Substitutions in a minibinder against an RND efflux pump membrane fusion protein

The target is the RND efflux pump membrane fusion protein barrel-sandwich domain-containing protein from Piscirickettsiaceae, possibly a single domain of it.

Target sequence: MKQCFIGCLLTGGLFLGGVQTAWAEVVQIGSLVSGQVEKVMVMPGQNVKTGQLLMTIDDDRYQAKLKTARAEVKLWQLKLADAQIELDQALDLYDRTVTAKRELDAAQLAYDVVKQELVKAKANLESYQAWSKYFVIKAPVSGKIAKINAPKGTTVYKENTPLIQIEH

Starting binder sequence: SSAEKFKEYYEDIMESDMSEKEKEKAMQYLLKVMMKFIAREVKERGKTKEIKEMMEEMRKMMREMEERFPTKRVKKRIEKYGRLLRKL

This is the structural model for those sequences.
Amino acid sequence: MKQCFIGCLLTGGLFLGGVQTAWAEVVQIGSLVSGQVEKVMVMPGQNVKTGQLLMTIDDDRYQAKLKTARAEVKLWQLKLADAQIELDQALDLYDRTVTAKRELDAAQLAYDVVKQELVKAKANLESYQAWSKYFVIKAPVSGKIAKINAPKGTTVYKENTPLIQIEH
Amino acid sequence: SSAEKFKEYYEDIMESDMSEKEKEKAMQYLLKVMMKFIAREVKERGKTKEIKEMMEEMRKMMREMEERFPTKRVKKRIEKYGRLLRKL
Repeated sequence: MKQCFIGCLLTGGLFLGGVQTAWAEVVQIGSLVSGQVEKVMVMPGQNVKTGQLLMTIDDDRYQAKLKTARAEVKLWQLKLADAQIELDQALDLYDRTVTAKRELDAAQLAYDVVKQELVKAKANLESYQAWSKYFVIKAPVSGKIAKINAPKGTTVYKENTPLIQIEH
Repeated sequence: SSAEKFKEYYEDIMESDMSEKEKEKAMQYLLKVMMKFIAREVKERGKTKEIKEMMEEMRKMMREMEERFPTKRVKKRIEKYGRLLRKL
């Protein structure tokens, strides 16, 4: 009743937010990764543009996982090179009627399996590489920095930790 | 160079989050491919400076691998490659 009286007496539209919804919105940027905030490049009150670097999150553990994914791709590349050599030899022996078709088919199958494993390893590497952007926090919109929720040294958690608010 | 590419493979595997068992298997594959590559290059082109450098890098990796993975299987493999490299 009190809120209705104020709205009615002052033309309730004014108090129920027509002006506020028309003028400003706050974008809350949250973390998509867990880690410790490494650097904050902006200050409250600062104007920023879309794509501007705001902060970085320490990515040392992610970089280690990325190295593992790269090593797995390189391992499968080595295995494919070996399987190619074996397939070439099997084909030559078969063409010279030294070996049976079964031996050629076995070498071909081994090559095809390794080729698919390399495709899978590359896809896994690409998946890890797609996460790199979440350790570098950029402005999704132009506006003014309203608040820095997670200053340098703050431990942030995936999907639970607010980072920066932008008023636009 | 090819020697630097194999060295990069070695370093990436050893610095990775792979288990020690997985690292041992990957290193055995690396040495196998290096041995095949060196043997083919010596046959086709002889012992160029580049291939001699590759052979030295392989010997270094073999010593480090035997120290890191002191199993009978690794020791036997290292002895085999040592003999093969000396024959080239």

Every structure and effect reported here rests on a computer's prediction of the interface, not on measurement.

Trial 1 makes E15W+D17K+K32Q in the starting design, and the predicted effect on binding is negative. The substitutions put a bulky aromatic group in the binder's helix 1, reverse a charge in the loop that follows, and remove a positive charge from helix 2. Neither the starting design nor the variant is placed on the target with any certainty, so there are no reliable contacts to explain the decline. The starting design remains the running best.

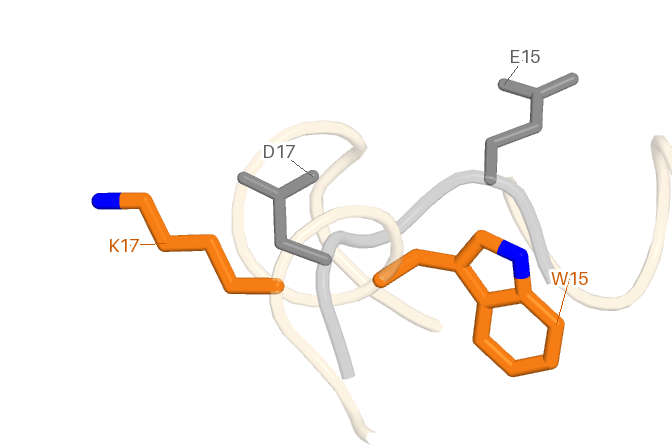
D17K and E15W, with the old binder laid onto the new pose and no target residue near enough to draw; in close-ups, old side chains are gray, new ones orange and target residues blue. Here and below, any dashes link polar atoms that lie close in one sampled model; a bond that most other predictions lack is treated as absent in the text.

Trial 2 tests L30M+R40E, which the prediction classifies as affinity-enhancing. Both positions lie in the binder's helix 2, and the binder now has a credible position on the target. M30 rests against target L78, while E40 finds no lasting partner. Methionine is nonpolar like leucine but longer and more flexible, so it may adapt more easily to the surface around L78. That is only an inference, because the earlier pose is too uncertain for comparison and the two changes arrive together. Both are carried forward.

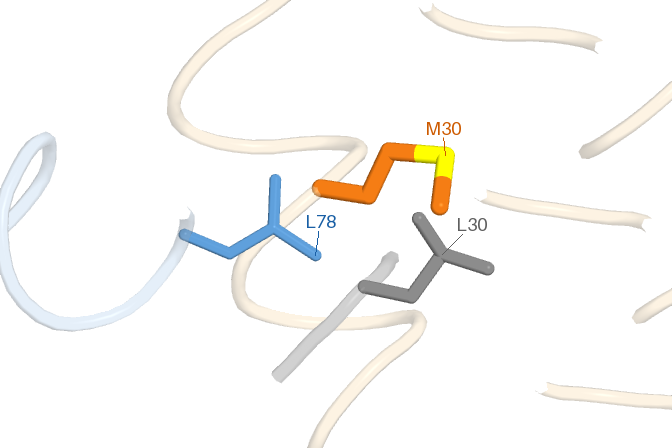
L30M in the binder, shown with target L78.

In trial 3, engagement of the target by the D17G variant is predicted to intensify. Residue 17 sits in the loop between the binder's first two helices, and it makes a backbone hydrogen bond to target T68 both before and after the substitution. The contact therefore does not need the aspartate side chain, and the gain does not come from a new bond. Glycine can adopt backbone angles that are unfavorable for other residues, which may let the loop meet T68 with less strain. Shedding a charged group near the interface could also help. G17 joins the running best.

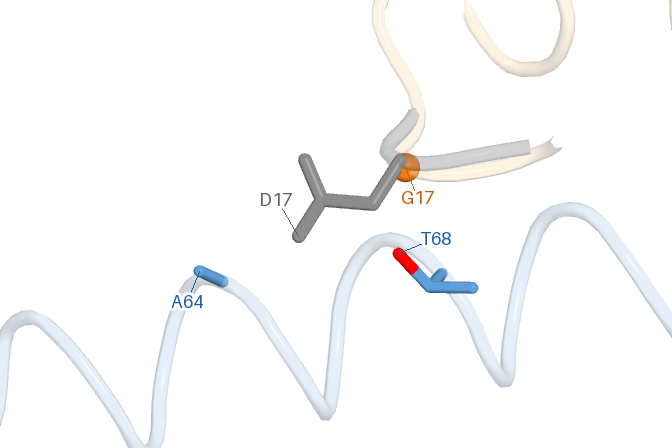
D17G in the binder, shown with target A64 and T68.

In trial 4, introducing D12T+I13F+E22D into the binder leaves its predicted affinity for the target about the same. In helix 1, D12 lies against target K74 and forms a salt bridge with it. The uncharged T12 gives up that bridge, though it touches target A71 and K74. Next door, I13 only grazes target A71, K74, L75 and L78, whereas the larger F13 settles against them. In helix 2, E22 is close to the similarly charged target E72, and the shorter D22 draws back from the target.

The surrounding contacts shift as well. Binder Y29 gains a hydrogen bond to target D82, binder V33 meets target L78, and binder K36 meets target D82. Meanwhile, binder Y9 loses its hydrogen bond and packing with target Q77, and binder M18 leaves target E72. These gains and losses plausibly cancel, and none of the substitutions is kept.

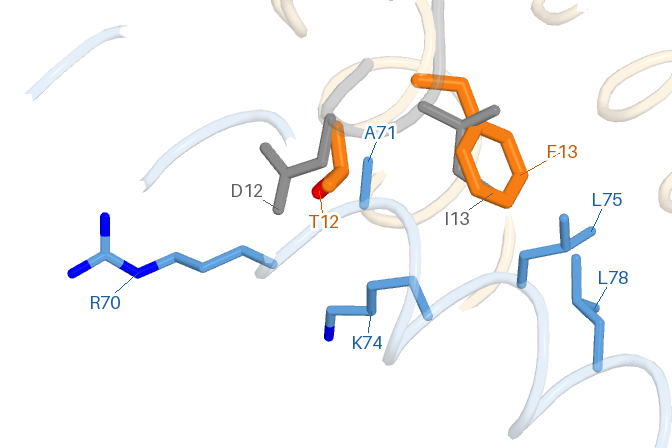
I13F and D12T in the binder, shown with target R70, A71, K74, L75 and L78.

In trial 5, the Y29L+F37T+I78A variant's computed affinity improves over the running best. Y29, in helix 2, lies against target K79 and D82. L29 keeps those contacts and also reaches target L78. A branched aliphatic side chain suits both a neighboring leucine and the hydrocarbon stem of a lysine, so L29 may extend the nonpolar patch that binder M30 already occupies. Binder positions 37, in helix 2, and 78, in helix 4, have no consistent contact with the target in either form. The new packing is the most visible explanation, but the smaller side chains at those two sites could also alter how the binder's helices fit together. All three substitutions are carried forward.

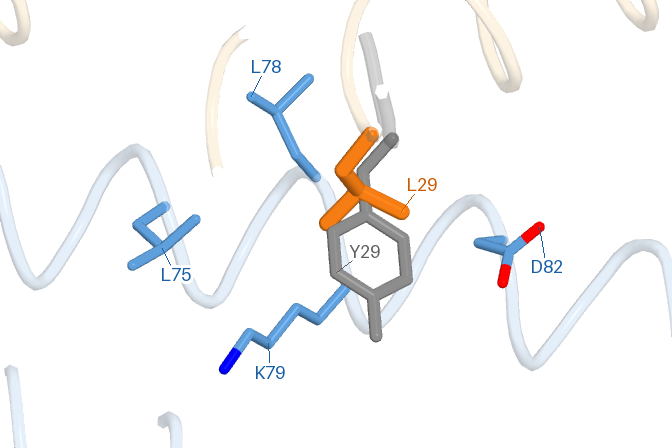
Y29L in the binder, shown with target L75, L78, K79 and D82.

Trial 6 makes K7A+E56K+R86D, and the predicted effect on binding is neutral. These residues belong to the binder's helices 1, 3 and 4, respectively, and none holds a contact with the target before or after. Removing one charge and reversing two others is a considerable chemical change, but it apparently matters little away from the interface. The running best is unchanged.

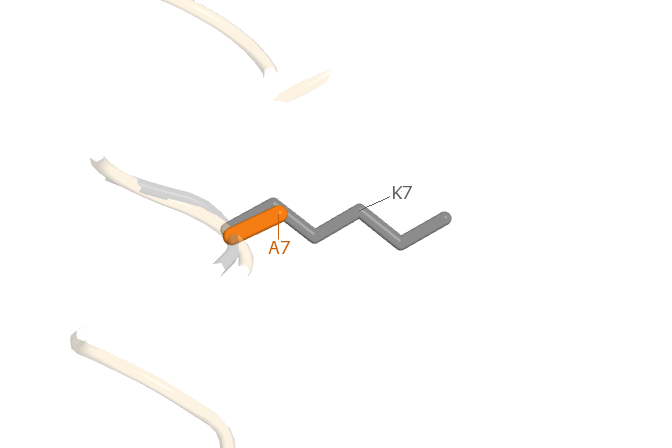
K7A in the binder, with no target residue close enough to be drawn.

Trial 7 tests K7A+Y81L, which is classified in the model as affinity-neutral. Position 7 again stays clear of the target, as does binder position 81 in helix 4, whether it carries tyrosine or leucine. The same exchange at position 29 made a new contact, but here the leucine has no target surface to meet. Neither substitution is retained.

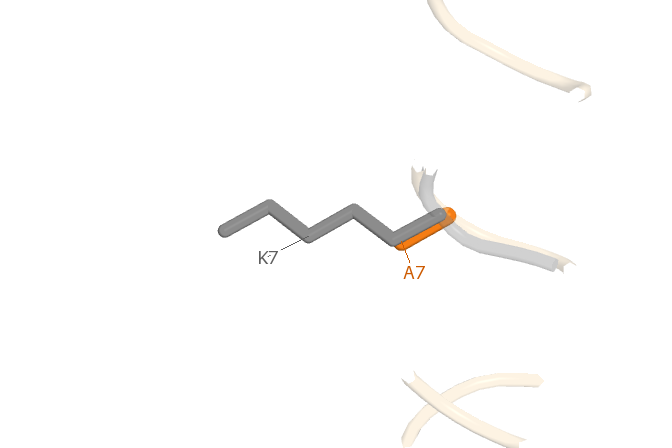
K7A in the binder, which has no target residue within drawing range.

In trial 8, modelled engagement of the target by the F6W+E15V variant persists essentially unchanged. Both positions are in helix 1. F6 leans on target L78, and W6 does the same without finding another partner for its larger ring system. Residue 15 only brushes target K67, as either glutamate or valine. Although glutamate could in principle pair with that lysine, the contact seems too marginal for the charge to matter. The running best keeps F6 and E15.

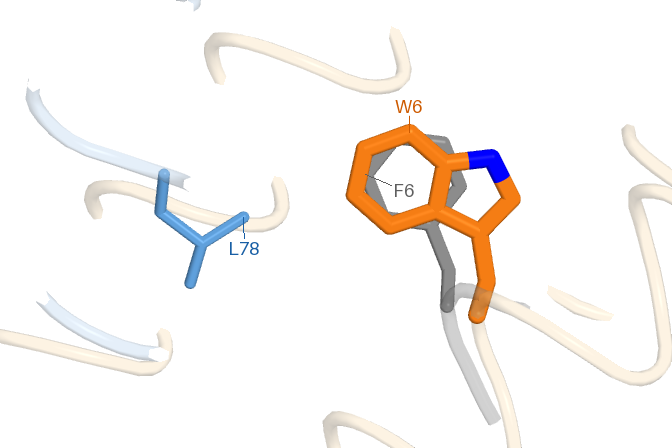
F6W in the binder, shown with target L78.

In trial 9, introducing E53R into the binder makes no appreciable difference to its predicted affinity. Position 53 is in helix 3, and neither the glutamate nor the arginine interacts consistently with the target. Because the substitution is made alone, it shows directly that the model tolerates a charge reversal at this site. It is not carried forward.

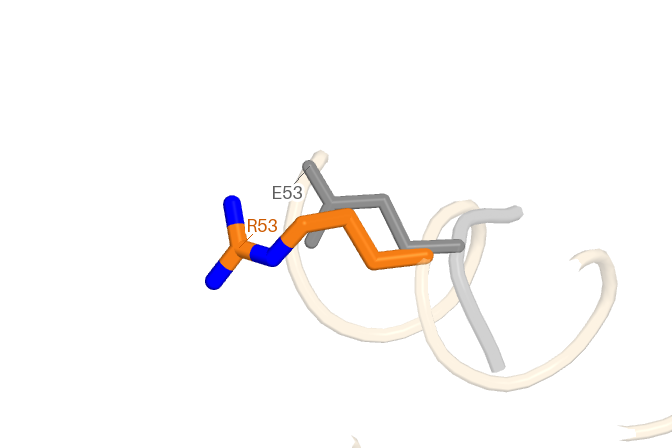
E53R in the binder, with no target residue near enough to appear.

In trial 10, the S16G+M62A+M65I variant's affinity improves in silico over the running best. Residue 16 sits in the loop beside G17 and makes only glancing contact with target K67, T68 and A71, whether it is serine or glycine. Binder positions 62 and 65, in helix 3, stay off the target. The contact changes occur in helix 1, where binder E8 and I13 now pack against target K74 and binder Y9 loses its hydrogen bond to target Q77. A second glycine may free the loop enough for helix 1 to settle around K74, or the helix 3 changes may adjust the bundle from behind. The trial cannot separate these possibilities, and all three substitutions enter the running best.

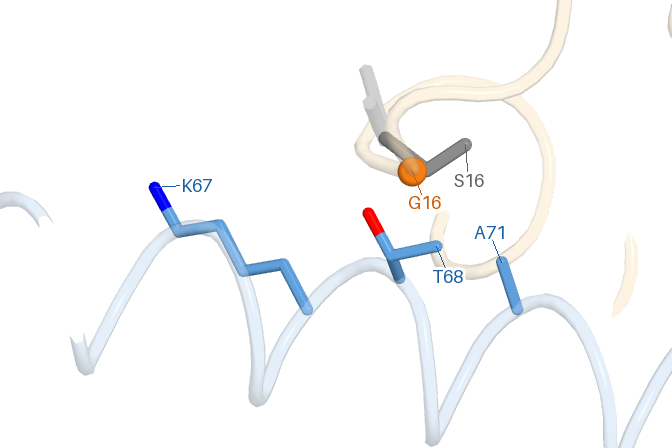
S16G in the binder, shown with target K67, T68 and A71.

Trial 11 makes M35K+R45K+M58F, with a neutral predicted effect on binding. Binder positions 35 and 45 are in helix 2 and position 58 is in helix 3, and none engages the target in either design. Binder V33 trades its contact with target A81 for one with target L78. Exchanging one nonpolar neighbor for another is consistent with little net change, and the running best stands.

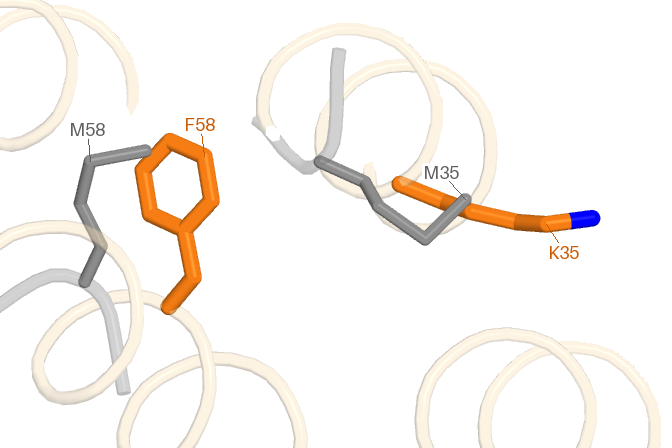
M35K and M58F in the binder, with no target residue close enough to be drawn.

Trial 12 tests L29N, which the prediction classes as affinity-reducing. Binder L29 fits against target L78, K79 and D82. N29 loses that packing and instead forms a hydrogen bond to the backbone of L78. Asparagine is close to leucine in size and shape, so the decline points to polarity. An amide must give up bonds to water to enter an interface, and the new hydrogen bond probably cannot repay both that cost and the lost packing. This single substitution supports a nonpolar role for position 29, and L29 stays.

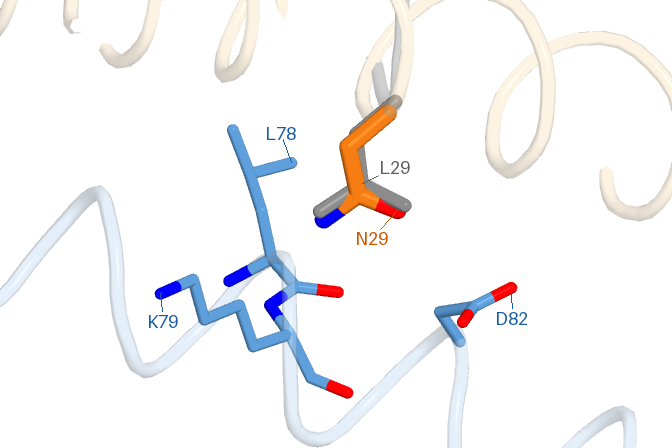
L29N in the binder, shown with target L78, K79 and D82.

In trial 13, engagement of the target by the M18Q+A26L+K32P variant is predicted to wane sharply. In the running best, the binder's loop residue M18 lies across target A71, E72 and L75. In helix 2, A26 lightly touches target L75 and L78, while K32 rests on target D82 and forms salt bridges with D82 and E86. The variant can no longer be placed reliably on the target.

Each substitution offers a possible cause. Glutamine brings a polar group to a largely nonpolar contact, and leucine may crowd a space that accommodates alanine. Proline removes the positive charge and, lacking a backbone amide hydrogen, tends to disrupt a helix. Their shares in the loss are unknown, and all three are discarded.

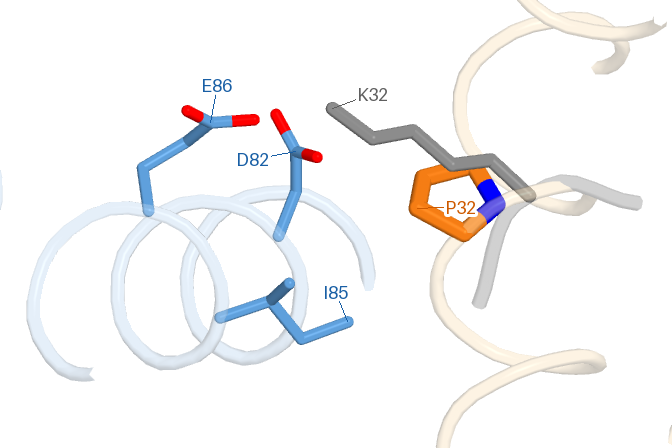
K32P in the binder, shown with target D82, I85 and E86.

In trial 14, introducing R77Q+G82Y+R86D into the binder leaves its expected affinity roughly unchanged. All three positions are in the binder's helix 4, and neither the old nor the new residues maintain contact with the target. Even the jump from glycine to tyrosine adds nothing to the interface, in keeping with the other changes tried on this helix. The running best is retained.

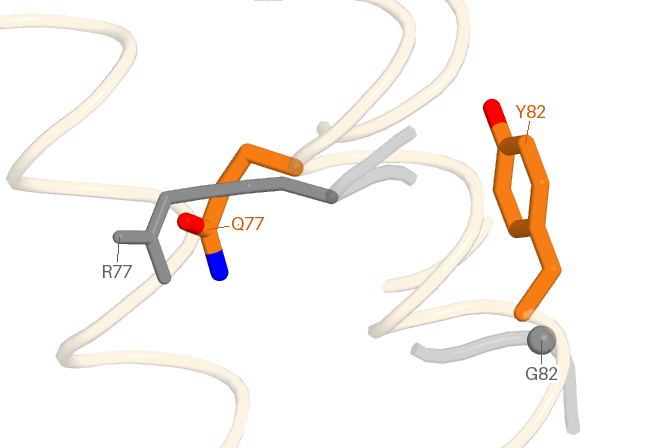
R77Q and G82Y in the binder, with no target residue near enough to show.

In trial 15, the E40R+K75E+R77Q variant's computed affinity is on par with the running best. Binder E40 sits near target D88, an unfavorable pairing of negative charges, and restoring arginine turns this into a salt bridge. Binder positions 75 and 77, in helix 4, remain off the target. Elsewhere, binder F6 gains contact with target L78, and binder K36 forms salt bridges with target D82 and E86. However, binder K32 loses its bridge to E86, and binder V33 loses contact with target A81. Salt bridges exposed to water often contribute little, which, together with these losses, may explain why better charge matching brings no net gain. The substitutions are not kept.

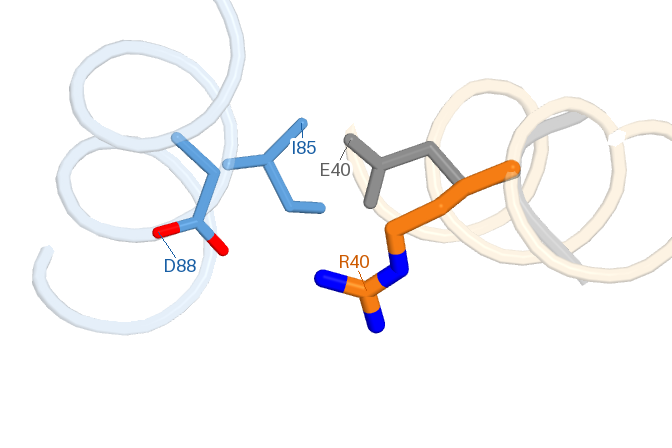
E40R, with the old binder laid onto the new pose, shown with target I85 and D88.

The best design overall is the one from trial 10, which carries S16G+D17G+Y29L+L30M+F37T+R40E+M62A+M65I+I78A. It is predicted to bind far better than the starting design, and its interface is modelled with confidence.

Final binder sequence: SSAEKFKEYYEDIMEGGMSEKEKEKAMQLMLKVMMKTIAEEVKERGKTKEIKEMMEEMRKMAREIEERFPTKRVKKRAEKYGRLLRKL

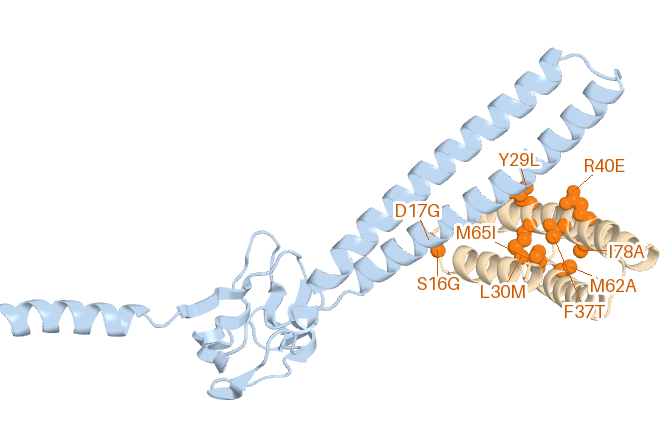
The whole final complex, with the target pale blue, the binder pale orange and the side chains that differ from the start as orange spheres.

The predictions favor a binder that covers the helical stretch of the target from T68 to about E86, using helix 1, helix 2 and the loop between them. At the center, target L78 takes nonpolar side chains, here binder L29 and M30 along with the ring of Y9. Binder M18 covers target A71, E72 and L75, and binder V33 covers target A81 and D82. Complementary charges flank this core: binder E8 and D12 pair with target K74, which binder I13 also touches, while binder K32 pairs with target D82 and E86, and binder K36 rests on target I85. In the loop, glycine is favored at position 17, where the backbone bonds to target T68, and glycine at position 16 is part of a favorable combination.

The predictions argue against a polar residue such as asparagine at position 29, even when it makes a hydrogen bond, and against combining a polar residue at 18, a bulkier one at 26 and a proline at 32. The variants with larger aromatic groups at 6 or 13, a salt bridge from 40 to target D88, or altered charges on helices 3 and 4 offer no predicted advantage.